**Researcher:** The target is a toxin from Sulfolobales, or possibly one domain of it: MVCEKWELKFMFRKRINDLEELSEFLASEFPHEEVVMLIFDKLYLLREDPKKYAREKLKNQTDKDGRPLFSIEVTGDIRIIYSFDSKGCTVFIWRIGKHKKAYRF

The starting binder is a nanobody, numbered sequentially along its chain: EVQLVESGGGVVQPGGSLRLSCAASGFSISNYFMSWVRQAPGKGPEWVSYISEDSVLIRYADSVKGRFTISRDNSKNTLYLQMNSLRPEDTALYYCAKPGGGEELKLRGLSSQGTLVTVSS

Co-folded model of the target and the binder:
């Protein structure tokens, strides 16, 4: 199974249904537009290939369905935490925020 | 090879207008949001604007809102920045950026040459 493009699903808030809602959410959480642009940059990398661009696989951490969790770096202290399913060509975005020692979803 | 080539810069008086173009090759811009970034002499890079692949989401830095308009023509693989009411503080090297470059706002290894805009009387 080869995925040409991956669909993003945002799991931390069920209310994000389109790019406008995502942009408004990110602007409310990250006041500097440069950071918002960088977040979009990383999200588009995940749409291209979520395995290739991972900063790390998080040891002993899985999402609620048992998928391994990964991170990608946005800035020195901001990460996107995600998992993915190759059969459905879907990337699940669990958190965008400051780095933590452990995540629970 | 992925390339972004900017053009349309020049010297213009305050209050003037310029239209910048960014021609992409080696990839289709239709799959990516695209952005404009500028860097004034002696300063760090400053994000200017971004536009989604379908042009539905458009955002501007506060310093350029109401004066600059970003647009794209996916059939020509080209990104544009219409700059009106130019001010001396808009003087900078302008360049476009694609997601997936590996670095954030300005990438020395990924930056094309950019196009220089000088606003002076």
């Amino acid at each position: 199974m080869v995925c040409e493009k991956w669909e993003l699903k945002f799991m931390f808030r069920k209310r994000i249904n389109d790019l406008e809602e995502l942009s408004e959410f990110l602007a409310s959480e990250f006041p500097h537009e440069e950071v918002v642009m960088l977040i979009f940059d990383k999200l588009y990398l995940l749409r291209e290939d979520p395995k290739k661009y991972a900063r790390e696989k998080l040891k002993n951490q899985t999402d609620k369905d048992g998928r391994p969790l990964f991170s990608i770096e946005v800035t020195g202290d901001i990460r996107i935490i995600y998992s993915f399913d190759s059969k459905g060509c879907t990337v699940f975005i669990w958190r965008i925020g400051k780095h933590k020692k452990a995540y629970r979803f | 090879e992925v390339q972004l080539v900017e053009s349309g810069g020049g010297v213009v008086q305050p209050g003037g207008s310029l239209r910048l173009s960014c021609a992409a090759s080696g990839f289709s811009i239709s799959n990516y949001f695209m952005s404009w970034v500028r860097q004034a002499p002696g300063k760090g890079p400053e994000w200017v604007s971004y536009i989604s692949e379908d042009s539905v989401l458009i955002r501007y830095a506060d310093s350029v809102k109401g004066r600059f308009t970003i647009s794209r023509d996916n059939s020509k693989n080209t990104l544009y920045l219409q700059m009106n009411s130019l001010r001396p503080e808009d003087t900078a090297l302008y360049y476009c950026a694609k997601p997936g470059g590996g670095e954030e706002l300005k990438l020395r290894g990924l930056s094309s040459q950019g196009t220089l805009v000088t606003v002076s009387s």

How does it sit on the toxin?

**Modeller:** It has no reliable predicted placement, so its contacts can't be assigned. All structures and binding effects here are computed rather than measured, and may be mistaken.

**Researcher:** The first trial pairs N31Q in the nanobody's CDR1 loop with E103K in CDR3. What happens?

**Modeller:** Predicted stability is essentially unchanged. Lengthening the amide and reversing the charge leave the placement unresolved. The starting design remains the template, the running best on which each trial builds.

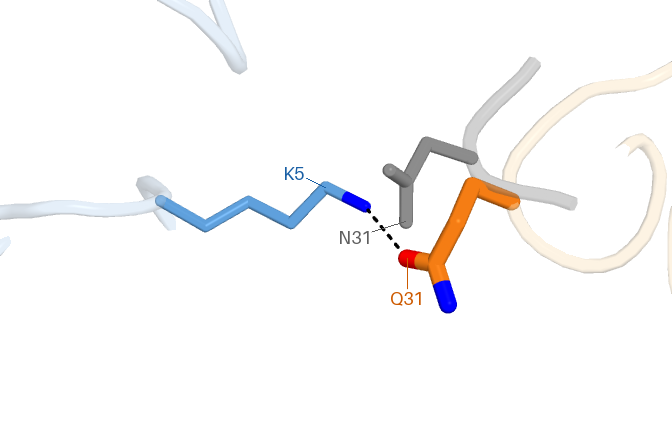
Binder substitution N31Q near target Lys5, with the old side chain gray, the new one orange and the target blue. In every panel, a dashed line is a polar contact in that particular model; only those that persist from model to model count as bonds in the text.

**Researcher:** What about L57R, putting a positive charge in CDR2?

**Modeller:** It is predicted to destabilize the complex. Neither version has a dependable pose, so contacts can't explain why.

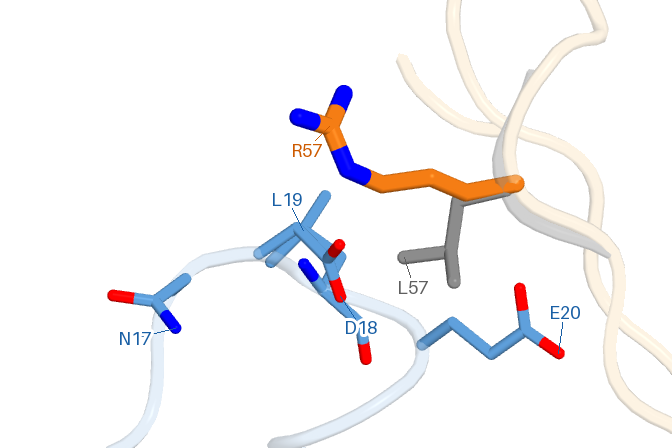
L57R with target Asn17, Asp18, Leu19 and Glu20, the old binder overlaid on the new pose.

**Researcher:** And E104V, exchanging a CDR3 acid for a small hydrophobic residue?

**Modeller:** That gives a predicted loss, with the placement still uncertain. Binder Glu104 stays.

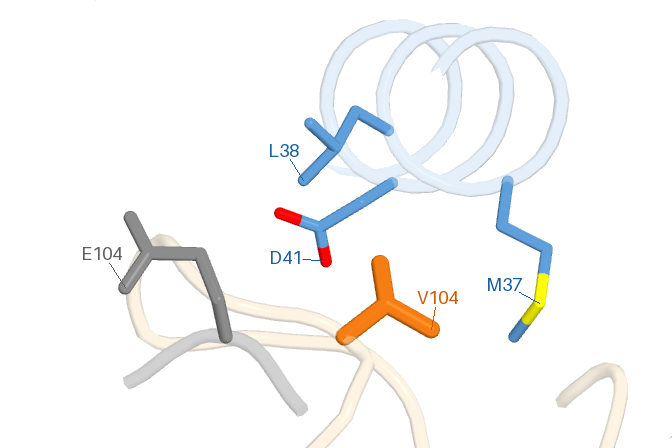
E104V with target Met37, Leu38 and Asp41, the old binder overlaid on the new pose.

**Researcher:** How do Y32H in CDR1 and L57Y fare together?

**Modeller:** The pair is predicted to destabilize the complex. No clear pose emerges, and neither new ring can be blamed individually.

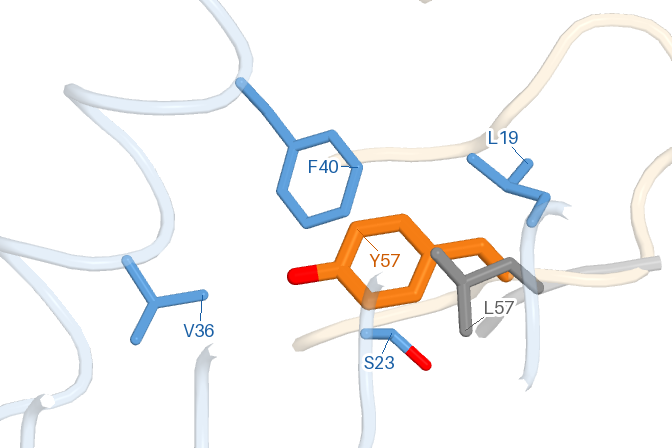
L57Y beside target Leu19, Ser23, Val36 and Phe40.

**Researcher:** Suppose N31T accompanies L57H, giving both loops a new polar residue?

**Modeller:** This is also a predicted loss, without a trustworthy pose. Every variant replacing binder Leu57 has fared worse, although only arginine was tried alone.

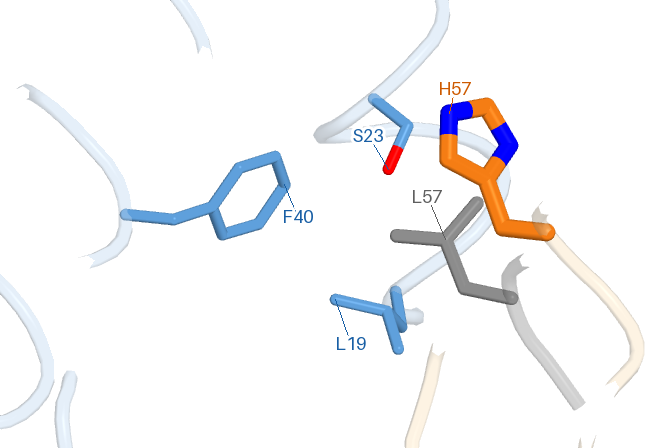
L57H beside target Leu19, Ser23 and Phe40.

**Researcher:** What does K98Y do at the base of CDR3?

**Modeller:** Trading that charge for an aromatic ring is predicted to destabilize the complex. There is no settled interface to suggest a cause, and the template remains the starting design.

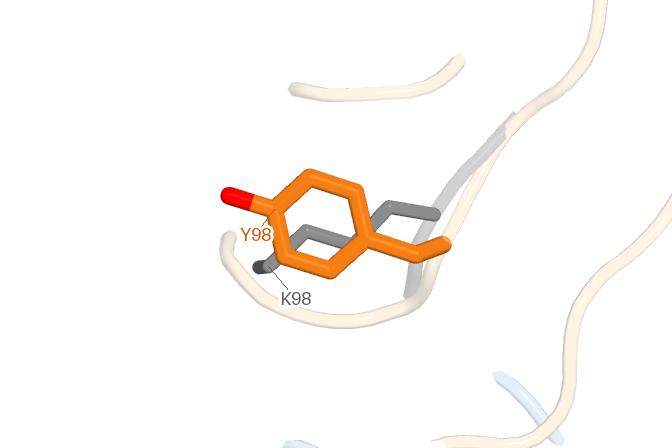
K98Y, with no target residue near enough to draw.

**Researcher:** Next is Y50Q, where the framework meets CDR2.

**Modeller:** It brings a large predicted gain and becomes the template. The nanobody now has a defined pose, with its Gln50 resting against target Met37 and hydrogen bonding to that residue's backbone. A slimmer, flexible amide may fit against this helix better than the bulky ring.

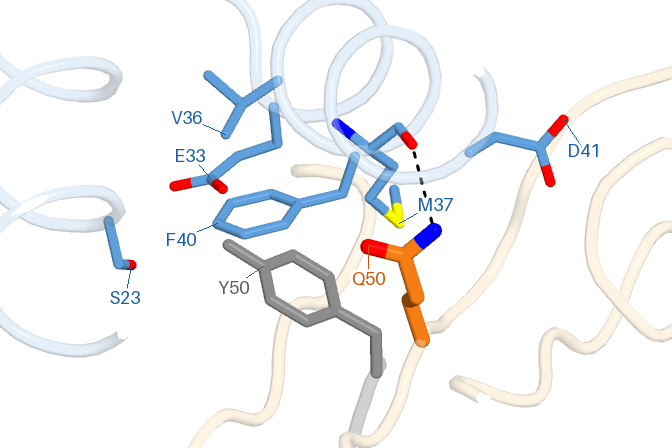
Y50Q among target Ser23, Glu33, Val36, Met37, Phe40 and Asp41.

**Researcher:** How about E53F in CDR2?

**Modeller:** Binder Glu53 lies against target Tyr44, hydrogen bonds to it and forms a salt bridge with target Arg47. Replacing it is predicted to destabilize the complex greatly. The pose becomes uncertain, probably because phenylalanine can supply neither the charge nor the hydrogen bond.

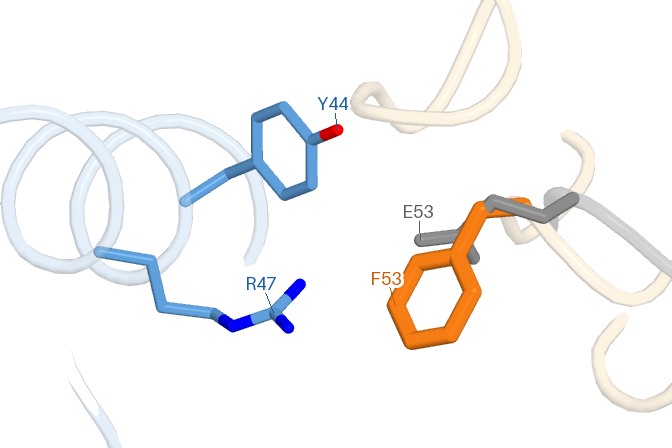
E53F beside target Tyr44 and Arg47.

**Researcher:** And N31W, back in CDR1?

**Modeller:** Binder Asn31 only grazes target Tyr44 and Arg47. The substitution gives a large predicted loss, and the nanobody no longer settles into place. Tryptophan may be too bulky here, though such faint original contacts explain little.

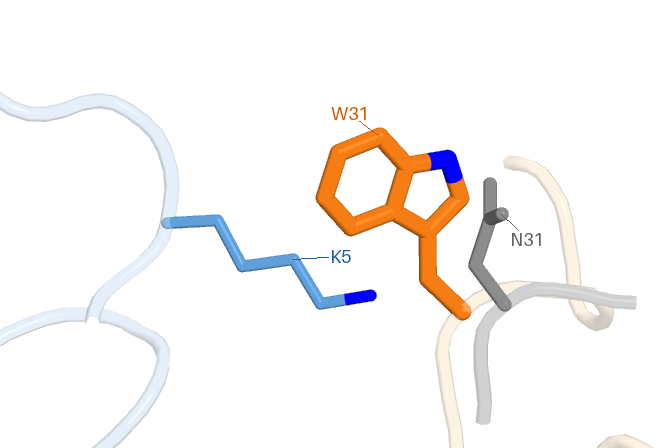
N31W near target Lys5.

**Researcher:** What if N31F comes with G102Y in CDR3?

**Modeller:** Binder Asn31 has those same glancing contacts, and Gly102 has no consistent partner. Together the substitutions are predicted to stabilize the complex, and both enter the template.

Binder Phe31 hydrogen bonds through its backbone to target Arg47. Binder Tyr102 hydrogen bonds to target Glu34 and lies across Glu34, Met37 and Leu38. Elsewhere, target Asp41 gains a hydrogen bond from binder Gln50 and packing from Pro99, while binder Trp47 trades contact with target Leu38 for Glu33. Tyrosine plausibly covers helix surface that glycine left bare, but this trial can't divide the credit.

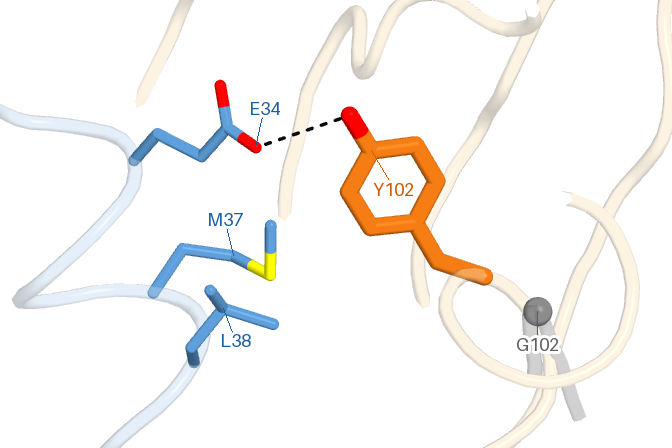
G102Y beside target Glu34, Met37 and Leu38.

**Researcher:** The next trial combines Q50W with P99I in CDR3.

**Modeller:** Binder Gln50 touches target Met37 and hydrogen bonds to its backbone and to Asp41. Binder Pro99 nestles against target Asp41, Tyr44 and Leu45. Changing both is predicted to destabilize the complex severely.

The pose shifts. Tryptophan meets target Met37 and Phe40 without the hydrogen bonds, and isoleucine retains only Asp41. Binder Phe31 and Tyr102 lose their hydrogen bonds too, and Arg59 leaves target Val36. The added bulk may push the interface out of register, through either substitution or both.

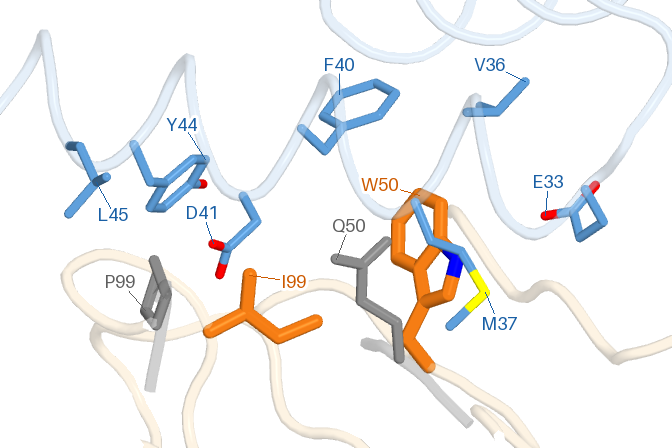
Q50W and P99I with target residues including Met37, Phe40, Asp41, Tyr44 and Leu45.

**Researcher:** What about P99A alone, at the proline that rests on target Asp41, Tyr44 and Leu45?

**Modeller:** A large predicted loss follows, leaving no reliable placement. Proline's ring offers packing surface and restrains the backbone, so alanine may sacrifice both contact and loop shape.

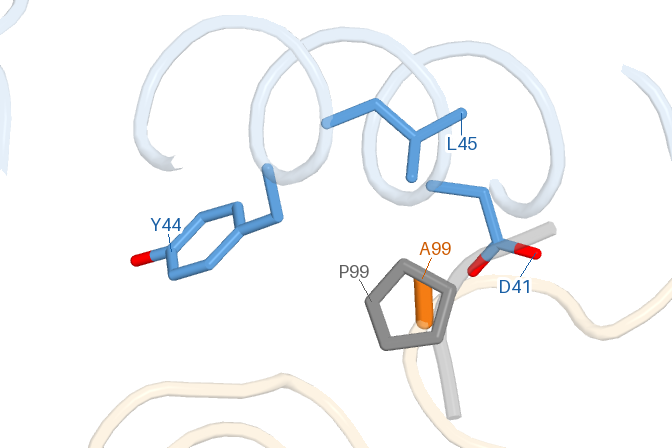
P99A with target Asp41, Tyr44 and Leu45, the variant overlaid on the earlier design's pose.

**Researcher:** How does F33M in CDR1 turn out?

**Modeller:** Binder Phe33 sits against target Phe40 and Tyr44. Methionine is predicted to stabilize the complex and is carried forward. It keeps those partners, while binder Arg59 gains contact with target Phe40. The hydrogen bonds from binder Phe31 to target Arg47 and binder Gln50 to target Asp41 disappear. A flexible hydrophobic chain may fit the target's rings well enough to outweigh that cost.

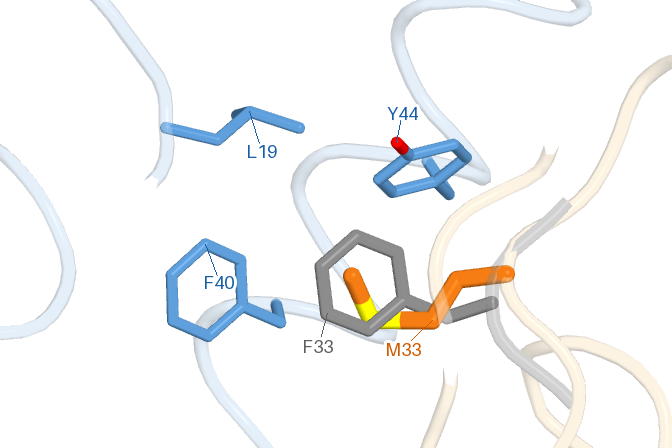
F33M beside target Leu19, Phe40 and Tyr44.

**Researcher:** What does Y102T do to this template?

**Modeller:** Binder Tyr102 covers target Glu34, Met37 and Leu38 and hydrogen bonds to Glu34. The result is a predicted loss. Threonine makes no lasting contact, although binder Trp47 picks up target Glu34. It has a hydroxyl but probably lacks the reach, which suggests that tyrosine contributes in its own right.

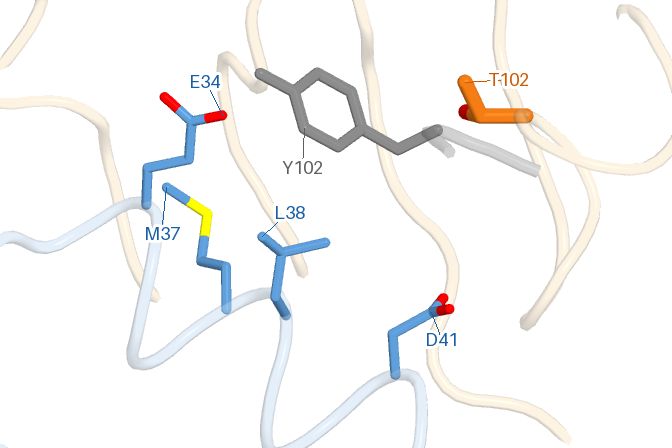
Y102T beside target Glu34, Met37, Leu38 and Asp41.

**Researcher:** And G100V in the same loop?

**Modeller:** Binder Gly100 makes a backbone hydrogen bond to target Asp41. Valine is predicted to destabilize the complex sharply. It loses that bond and merely brushes target Lys42 and Leu45. Binder Tyr102 also loses its hydrogen bond, and Glu103 its salt bridge to target Lys42. A branched side chain likely keeps the loop from lying close to the helix.

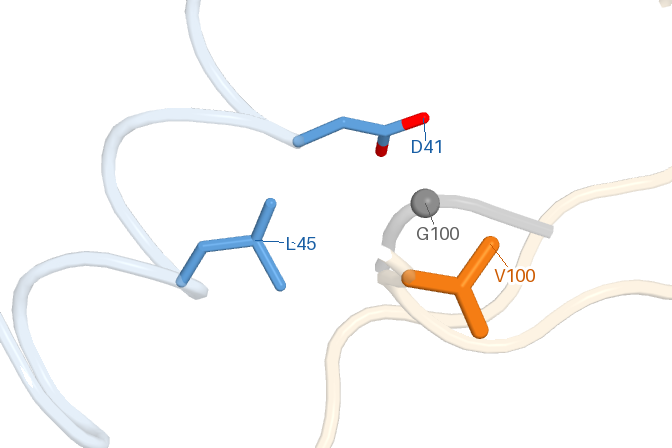
G100V beside target Asp41 and Leu45.

**Researcher:** P99A comes up again, now with Met33 in the binder. What happens?

**Modeller:** The proline still contacts target Asp41, Tyr44 and Leu45, and the predicted loss is again large. This time there is a pose to read: alanine retains only target Tyr44, and binder Tyr102 loses its hydrogen bond to target Glu34. That fits the idea that proline positions the loop beyond it.

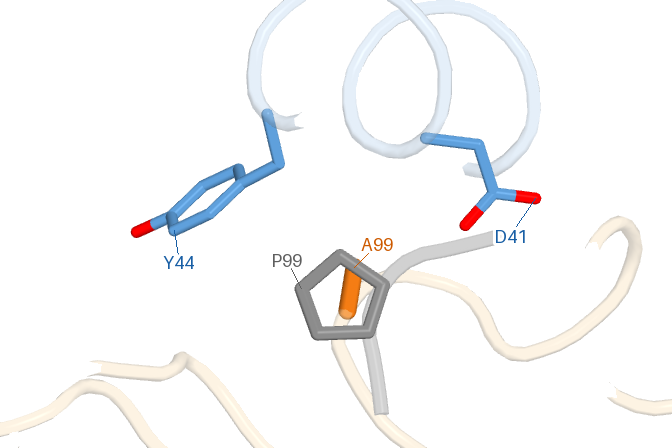
P99A with target Asp41 and Tyr44, the old binder overlaid on the new pose.

**Researcher:** What about Q50Y, restoring the original residue?

**Modeller:** In this template, binder Gln50 leans on target Met37. The reversal is predicted to destabilize the complex. Tyrosine reaches target Met37 and Phe40, but binder Arg59 loses its packing against target Val36 and Phe40. The ring may gain contact at its neighbour's expense, consistent with the disturbance of Arg59 in the Q50W variant.

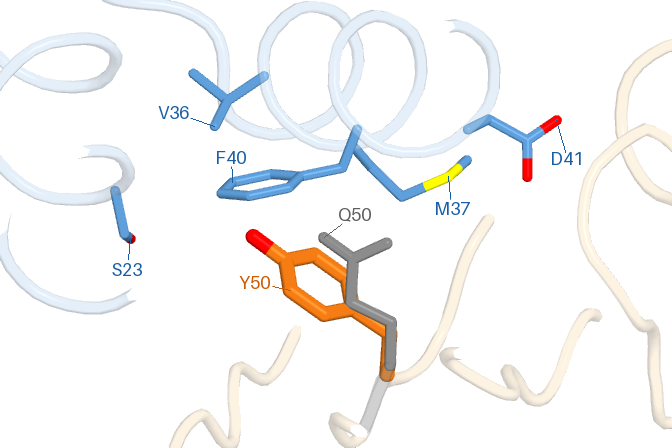
Q50Y among target Ser23, Val36, Met37, Phe40 and Asp41.

**Researcher:** Which design is best overall?

**Modeller:** The one carrying N31F, F33M, Y50Q and G102Y, which has a confidently modelled interface and a large predicted gain over the start: EVQLVESGGGVVQPGGSLRLSCAASGFSISFYMMSWVRQAPGKGPEWVSQISEDSVLIRYADSVKGRFTISRDNSKNTLYLQMNSLRPEDTALYYCAKPGGYEELKLRGLSSQGTLVTVSS

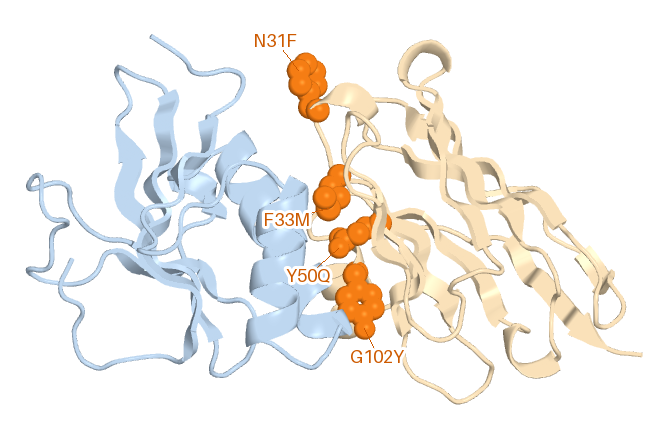
The final complex, with the target pale blue, the binder pale orange and side chains that differ from the start as orange spheres.

**Researcher:** So what does this target want from a binder?

**Modeller:** The predictions favor a close fit along the target's helical stretch from Glu33 to Arg47. At its hydrophobic centre, they favor a flexible methionine at binder position 33 against target Phe40 and Tyr44, and a slim glutamine at 50, alongside Trp47, against target Met37. Binder Leu57 and Arg59 also meet target Phe40, with the leucine extending to target Leu19, Glu20 and Ser23.

In CDR3, they favor proline at 99 for packing and probably shape, glycine at 100 for a backbone approach to target Asp41, and tyrosine at 102 to span target Glu34, Met37 and Leu38. Complementary charges complete the modelled interface: binder Glu53, Glu103 and Lys106 pair with target Arg47, Lys42 and Glu34, respectively.

The predictions argue against large rings at binder position 50, tryptophan at 31, arginine at 57, removing the acid at 53, shortening 102, or disturbing Pro99 and Gly100. Here a new contact seems worthwhile only when the surrounding packing survives it.